# Reading a nanobody's interface with a LysM domain

The surface our nanobody covers is built from helices and neighbouring loops. A tryptophan, a phenylalanine and a proline offer nonpolar footing, among lysines, a glutamine and an aspartate. It belongs to a LysM domain-containing protein from unclassified Candidatus Omnitrophota.

Target sequence: MDEPTSGAQRNKDLGSIQVETSAPIPEEEITSTPEFETYIVQKDDTLQKISEKIYGTTKKWKEIFEANQDTLKSPDKIRPGKELRIPKN

Starting nanobody: QVQLQESGGGLVMTGGSLRLSCAVSGRTDDGFSVAWFRQAPGKEREFVSGMMWYPGTTYSADSVKDRFTISRDKTKNTVYLQMNSLKPEDTAVYYCAAYEEFVQLGKFLESDADYWGQGTQVTVSS

A model of the two together, with the target as the first chain:
């Protein structure tokens, strides 16, 4: 009767839907699309410096910015501790 | 190599307007920033206004933010400073500076600039 973990499920809008066997999925295998890794902004980071750390070039700062436009209005507005989604490539 | 050339300075009466231009050449991509600084006689060079070239985010010193507007023309690779309601206190040499990275949170420091123009004189007379 006591299910403390149920409260965590209720704090989410809707629980995940688990449809294991109701119908086959006839879709083609999805080719690997860009996945994201999480990067935590460090002191003195710029998107250019982060791009160099991850991709070996400063020139991919735009891919990082575009992956984070839901939380970044300008590429300079990053602070230490912010989580960035980094496209894998 | 990045080069900066200012123009548009001159003599103007109090209350007048001027538009300064900073032509930027030699850029490698859009991930750079440009700022205007000024230096009055006997004073330290101070920040006036700056922007991230992409996407165009701007910042201005409180003393000028209601009178000066920074902008750019991507076709001409040029940054502008529109100066309205000029005061004698605005008399200075105005310098354009460029940064090869985004300037975090608009904190344009003189010491962080990678390139400087030669400056253009603005004189505001009573």
């Amino acid at each position: 009767m006591d299910e403390p973990t149920s409260g965590a499920q209720r704090n989410k809008d809707l629980g995940s839907i688990q449809v294991e066997t109701s119908a086959p999925i006839p879709e083609e295998e999805i080719t690997s699309t860009p996945e994201f890794e999480t990067y935590i902004v460090q002191k003195d980071d710029t998107l250019q410096k982060i791009s160099e750390k991850i991709y070996g070039t400063t020139k991919k700062w735009k891919e990082i910015f575009e992956a984070n436009q839901d939380t970044l209005k300008s590429p300079d507005k990053i602070r230490p501790g912010k989580e960035l989604r980094i496209p894998k490539n | 190599q990045v080069q900066l050339q200012e123009s548009g300075g001159g003599l103007v009466m109090t209350g007048g307007s001027l538009r300064l231009s900073c032509a930027v050449s030699g850029r490698t991509d859009d991930g750079f920033s440009v700022a205007w600084f000024r230096q009055a006689p006997g004073k330290e060079r101070e920040f006036v206004s700056g922007m991230m070239w992409y996407p165009g985010t701007t910042y201005s010193a409180d003393s000028v933010k209601d009178r000066f507007t920074i902008s750019r023309d991507k076709t001409k690779n040029t940054v502008y400073l529109q100066m309205n309601s000029l005061k004698p206190e605005d008399t200075a040499v105005y310098y354009c500076a460029a940064y090869e990275e985004f300037v975090q949170l608009g904190k344009f420091l003189e010491s962080d600039a990678d390139y400087w123009g030669q400056g253009t004189q603005v004189t505001v007379s009573s």

Numbering is sequential along each chain, with no antibody scheme applied. The effect of each swap is inferred from predicted structures, so contacts and outcomes alike are computed, not measured. All swaps are in the binder, and each round builds on, and is compared with, the best design so far.

## Round 1

Q: In CDR3, E101 forms a salt bridge with target K49 and a hydrogen bond with T46. F102 lies against target Q48, W61, P75 and D76, and L105's backbone bonds to D76. Do E101K, F102Y and L105I reduce predicted binding?

A: Yes, sharply. K101 touches only target Q48, Y102 loses the backbone bond to Q48, and I105 keeps leucine's contacts. Binder Q104 also lets go of target D76. A positive charge near target K49 may be unwelcome, though no swap is tested alone.

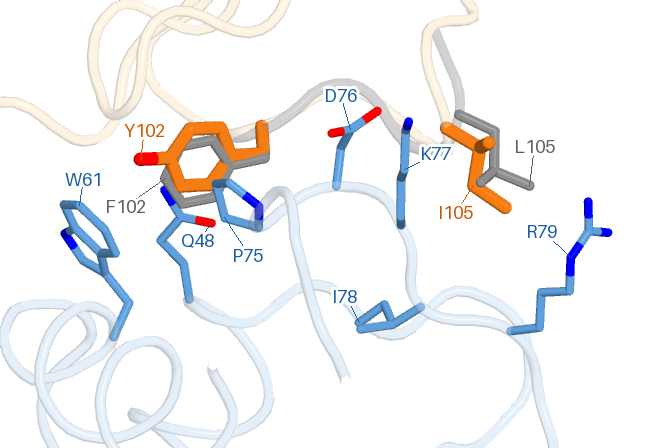
F102Y and L105I near target Q48, W61, D76 and R79, with old side chains gray, new ones orange and target residues blue. These views use one predicted model apiece and draw its polar contacts as dashes; a bond that most other predictions lack is treated as absent in the text.

## Round 2

Q: Y59, in CDR2, hydrogen-bonds to target D76. L105 holds that residue through its backbone and touches target K77 and R79. What happens to binding with Y59F and L105R?

A: It likely goes up, and both swaps carry forward. F59 makes no lasting contact, and R105 sits against target R79 despite their like charges. Binder Y54 gains target P75 and F102 gains L47. Closer nonpolar packing may offset the lost hydrogen bonds, but the contacts explain the gain only partly.

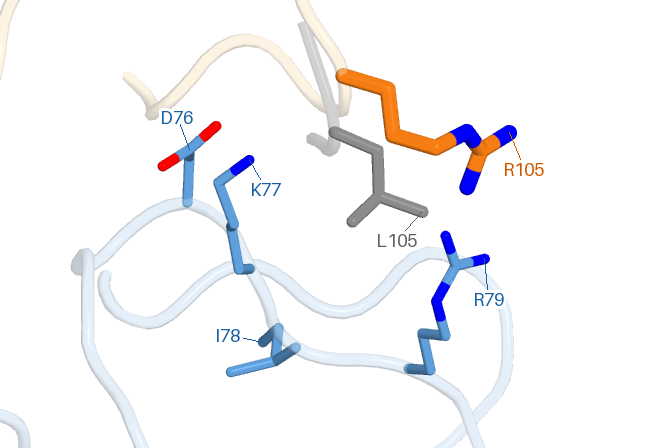
L105R beside target D76, K77 and R79.

## Round 3

Q: D30 grazes target W61, F102 fills the space among target L47, Q48, W61, P75 and D76, and Q104 brushes the nearby loops. What is the predicted consequence of D30E, F102M and Q104Y?

A: Decline, and a large one. E30 gains a salt bridge to target K62, and Y104 bonds to the backbone of target L47 and P75. But M102 packs against only W61 and P75, and binder E101 loses target T46. The additions may not make up for a poorer fit at 102.

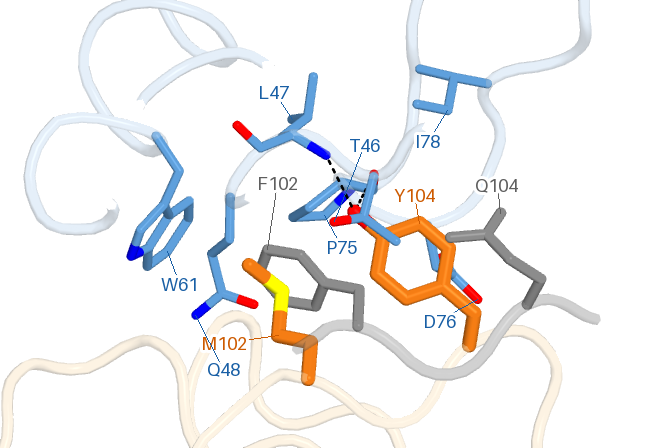
F102M and Q104Y among target T46, L47, W61 and P75.

## Round 4

Q: T28 hydrogen-bonds to target K59, Y54 rests on target W61, K62, F65 and P75, and E101 pairs with target K49. Do T28I, Y54S and E101D impair predicted binding?

A: Yes, severely. No reliable bound arrangement emerges, so there are no new contacts to read. Serine probably leaves the aromatic patch uncovered, while isoleucine lacks threonine's hydroxyl and aspartate has less reach than glutamate.

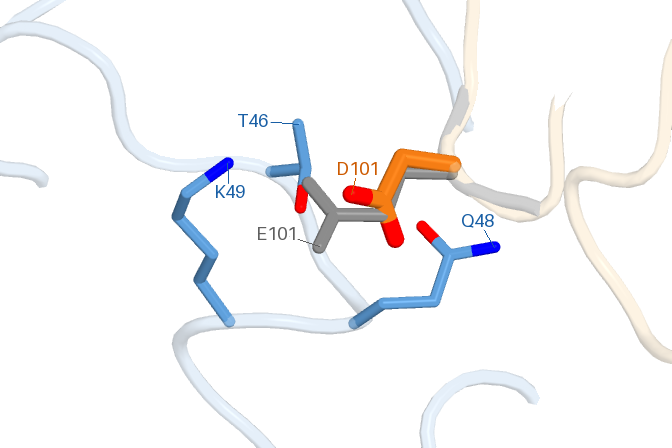
E101D, overlaid on the earlier pose, near target T46, Q48 and K49.

## Round 5

Q: G31's backbone bonds to target Q48, as does that of F102, whose ring meets target W61. R105 leans on target R79. How do G31F, F102M and R105Y affect the modelled bound state?

A: It is strongly destabilised, and the binder's position becomes uncertain. A ring at 31 may crowd the close approach to target Q48, and flexible methionine may replace the flat ring at 102 poorly.

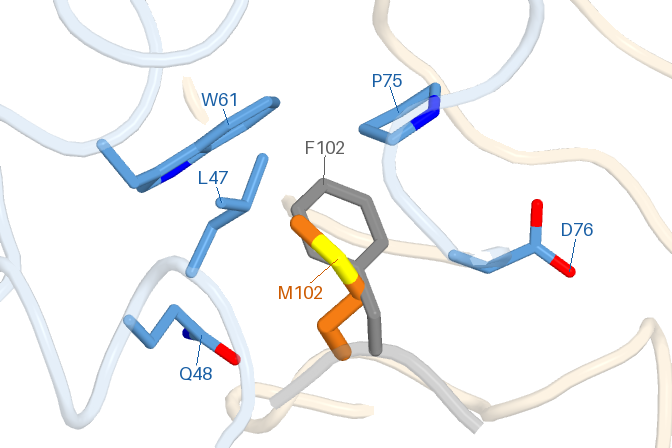
F102M with target L47, Q48, W61, P75 and D76.

## Round 6

Q: Y54 and F102 both touch target W61 and P75. Would ordering Y54I with F102Y be expected to give a better binder?

A: No, a much worse one is predicted, with no dependable placement. Branched isoleucine lacks a broad face, and a hydroxyl at 102 may be hard to accommodate. Either could be responsible.

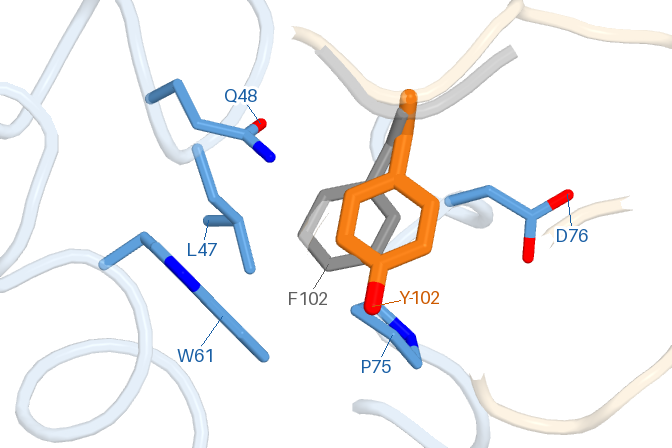
F102Y with target L47, Q48, W61, P75 and D76.

## Round 7

Q: E101 engages target T46, Q48 and K49, F102 sits against target W61, and V103 skims target D76. Do E101K, F102G and V103P reduce predicted binding?

A: Yes, greatly, and the docking is unresolved. Besides reversing a charge and removing a ring, these swaps put flexible glycine next to rigid proline, which could reshape CDR3.

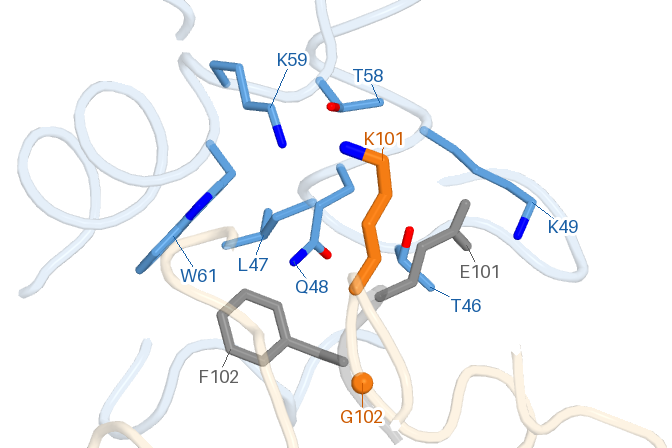
F102G and E101K, overlaid on the earlier pose, near target Q48, K49 and W61.

## Round 8

Q: D30 lightly touches target W61, while G31 and F102 both bond to target Q48 through their backbones. What happens to binding with D30L, G31A and F102W?

A: It likely falls a long way, with no trustworthy complex to inspect. Tryptophan may be too large for phenylalanine's space, and even a methyl group may disturb the loop at 31.

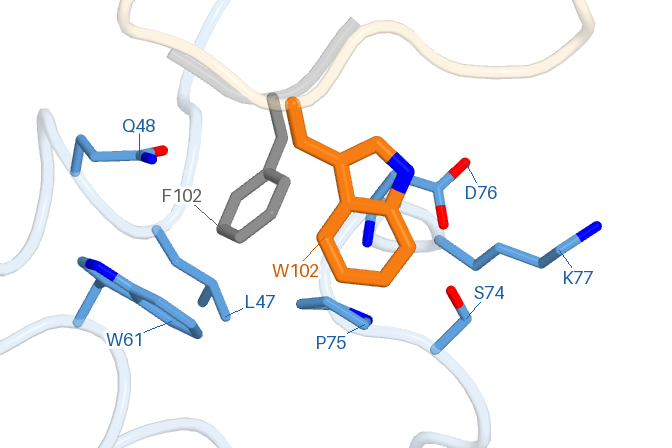
F102W, overlaid on the earlier pose, among target L47, W61, P75 and D76.

## Round 9

Q: D29 hydrogen-bonds to target W61, and Y54 covers target W61, K62, F65 and P75. What verdict describes the predicted effect of D29N and Y54S?

A: Decline. It is steep, and the binder finds no clear seat. Asparagine can still hydrogen-bond, so the lost ring is the likelier cause, although the lost charge could matter too.

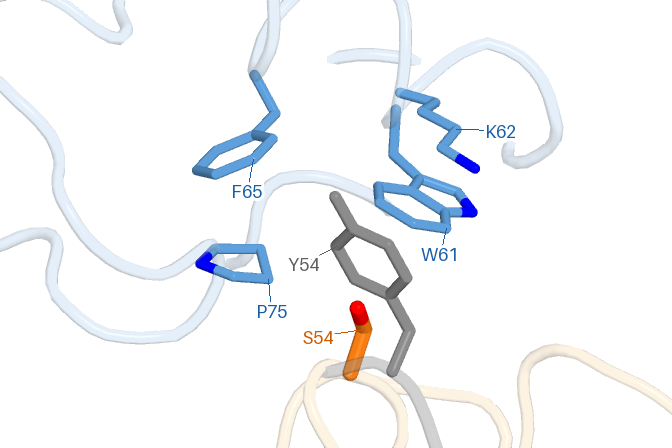
Y54S, overlaid on the earlier pose, facing target W61, K62, F65 and P75.

## Round 10

Q: Y54 reaches target K62 and F65, F102 reaches target L47 and Q48, and they share W61 and P75. Do Y54E and F102W impair predicted binding?

A: Yes, badly, leaving the pose in doubt. Glutamate might seem a match for target K62, but it would put a charge against largely nonpolar neighbours. Extra bulk at 102 may add to the cost.

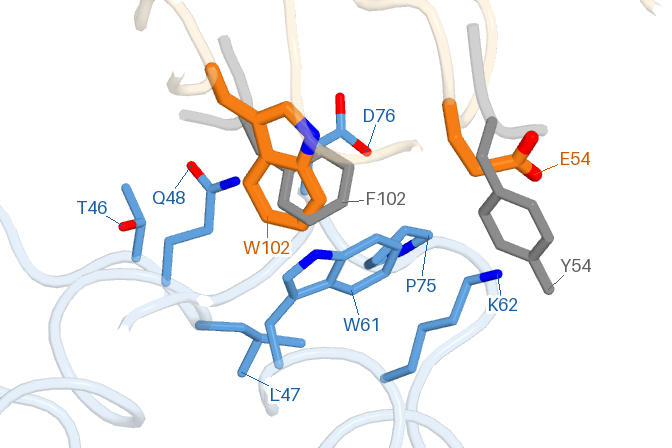
F102W and Y54E near target Q48, W61, K62 and P75.

## Round 11

Q: Y54, P55 and F102 all touch target P75, and the two aromatics also meet target W61. What do Y54L, P55W and F102N do to the modelled bound state?

A: They destabilise it greatly, and no firm arrangement appears. Both aromatic contacts are replaced at once, and losing proline may loosen CDR2.

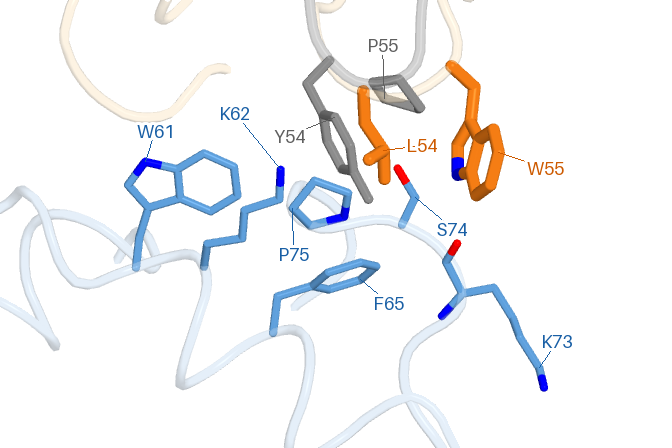
Y54L and P55W, overlaid on the earlier pose, near target W61, F65 and P75.

## Round 12

Q: Y54 lies on the patch around target F65, E101 bonds to target T46 and K49, and R105 sits by target R79. Would ordering Y54F, E101Y and R105G be expected to give a better binder?

A: Yes, a better one is predicted, and it becomes the best design so far. F54 keeps tyrosine's contacts, so the hydroxyl appears dispensable. Y101 gives up the salt bridge and lies along target Q48 and K49. G105 only grazes target D76 and removes the like-charge pairing with R79. Any of these could supply the gain.

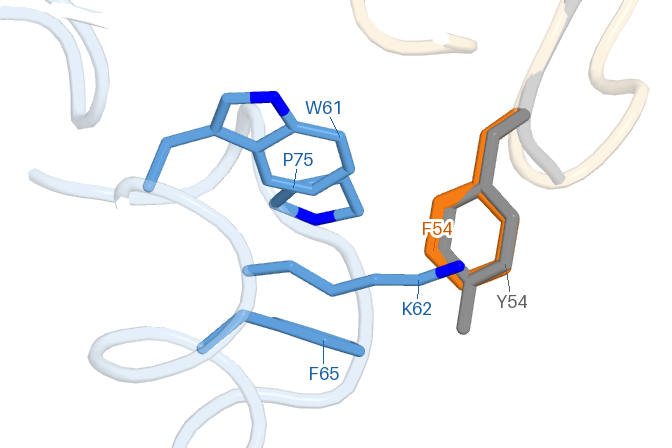
Y54F against target W61, K62, F65 and P75.

## Round 13

Q: D30 brushes target W61 and K62, and Y101 rests on target Q48 and K49. Do D30S and Y101G reduce predicted binding?

A: Yes, heavily, and the binder cannot be placed with assurance. Glycine leaves nothing to cover those two side chains. Removing a negative charge near target K62 may also contribute.

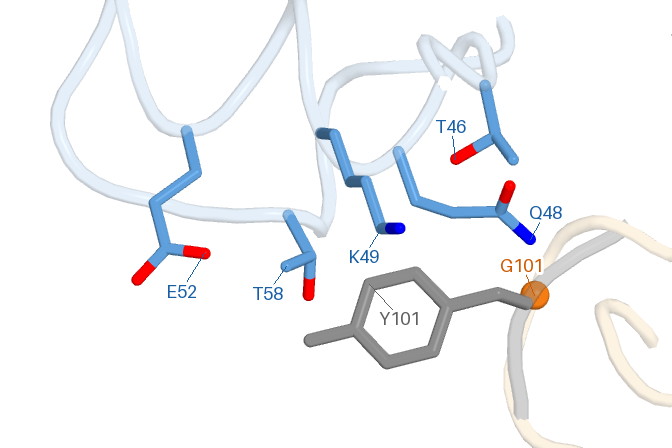
Y101G, overlaid on the earlier pose, near target T46, Q48 and K49.

## Round 14

Q: F54 and F102 share target W61 and P75, while Y101 touches target Q48 and K49. What happens to binding with F54D, Y101R and F102W?

A: It likely drops sharply, with no settled pose. Plausible causes include a charge on the nonpolar patch, arginine beside target K49 and crowding at 102.

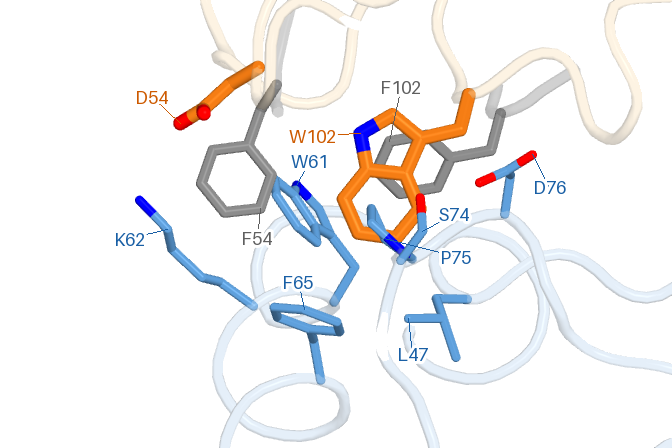
F102W and F54D, overlaid on the earlier pose, near target W61, F65 and P75.

## Round 15

Q: T28 touches target K59, P55 meets target P75, and Y101 covers target Q48 and K49. What is predicted for T28S, P55F and Y101S?

A: Decline, by a wide margin, and the interface is ill defined. Both serines offer less packing surface, and phenylalanine may not fit where compact proline does.

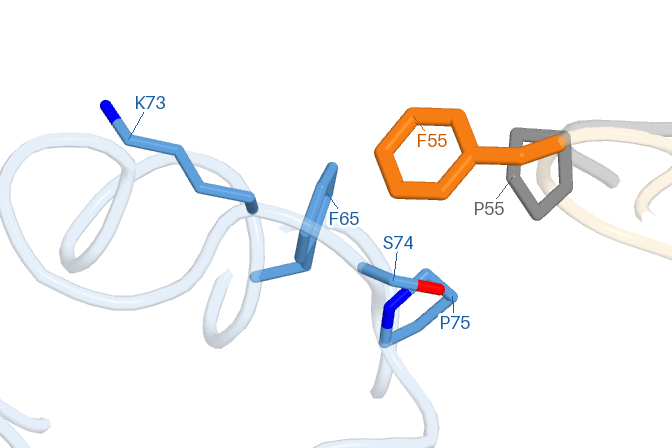
P55F, overlaid on the earlier pose, near target F65, S74 and P75.

## Round 16

Q: G31 and Y101 both contact target Q48, while F108 has no persistent partner on the target. Do G31S, Y101D and F108Y impair predicted binding?

A: Yes, markedly, and no convincing complex forms. Aspartate could in principle pair with target K49, so charge alone seems insufficient at 101. Serine at 31 may also disturb the backbone bond to Q48.

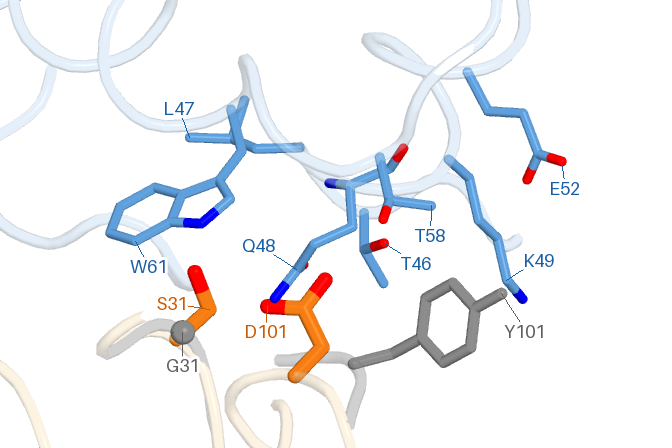
Y101D and G31S, overlaid on the earlier pose, near target Q48, K49 and W61.

## Round 17

Q: G31 and F102 hold target Q48 by backbone bonds, and F102 also nestles against target L47, W61, P75 and D76. How do G31D and F102I affect the modelled bound state?

A: It is greatly destabilised, and the orientation is uncertain. Aspartate adds bulk and charge at a close approach, and isoleucine probably cannot reproduce the ring's fit.

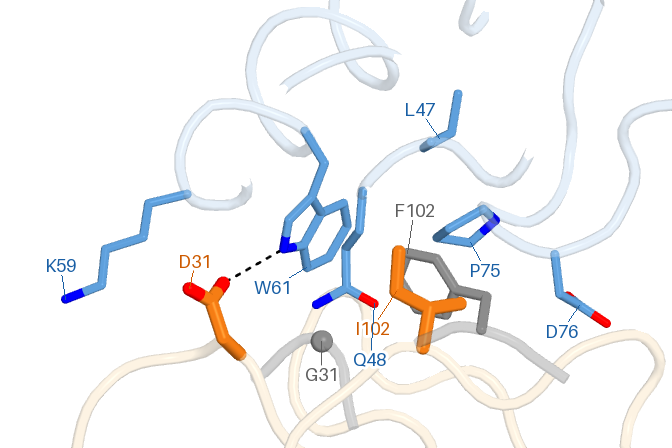
F102I and G31D near target Q48, K59, W61 and P75.

## The resulting design

The best design overall comes from round 12 and differs from the start by Y54F, Y59F, E101Y and L105G. It is predicted to bind far better than the start, through a confidently modelled interface.

Final nanobody: QVQLQESGGGLVMTGGSLRLSCAVSGRTDDGFSVAWFRQAPGKEREFVSGMMWFPGTTFSADSVKDRFTISRDKTKNTVYLQMNSLKPEDTAVYYCAAYEYFVQGGKFLESDADYWGQGTQVTVSS

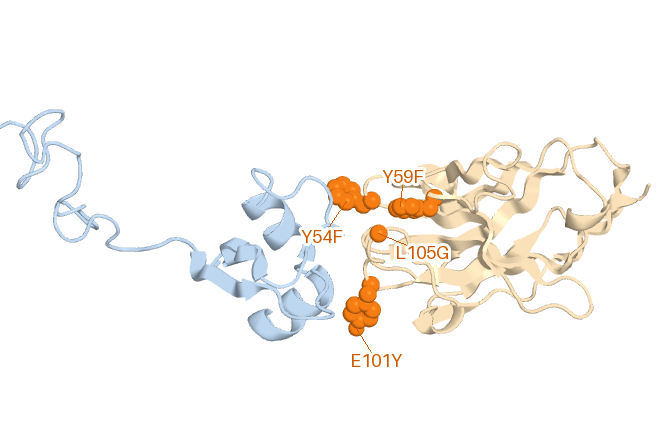
The final complex, with the target pale blue, the binder pale orange and side chains that differ from the start as orange spheres.

## What this target wants

The predictions favor two binder rings around target W61 and P75. Position 54 suits phenylalanine or tyrosine, which also covers target K62 and F65. Position 102 suits phenylalanine, which reaches target L47, Q48 and D76. Every variant with a nonaromatic residue at 54, or any replacement at 102, fares far worse. Swaps always come in groups, however, so these preferences are inferences.

Target Q48 is held by the backbones of binder G31, E100 and F102, and the predictions favor keeping glycine at 31. At 101 they favor tyrosine, or the original glutamate, lying along target Q48 and K49, and disfavor short or positive side chains. Binder T28 against target K59, D29 bonded to W61, M52 against P75 and D76, and P55 against P75 complete the interface.

The starting hydrogen bonds from binder 59 and 105 to target D76 appear expendable. The predictions favor preserving the aromatic fit and the hold on Q48 over adding salt bridges or bulk around them.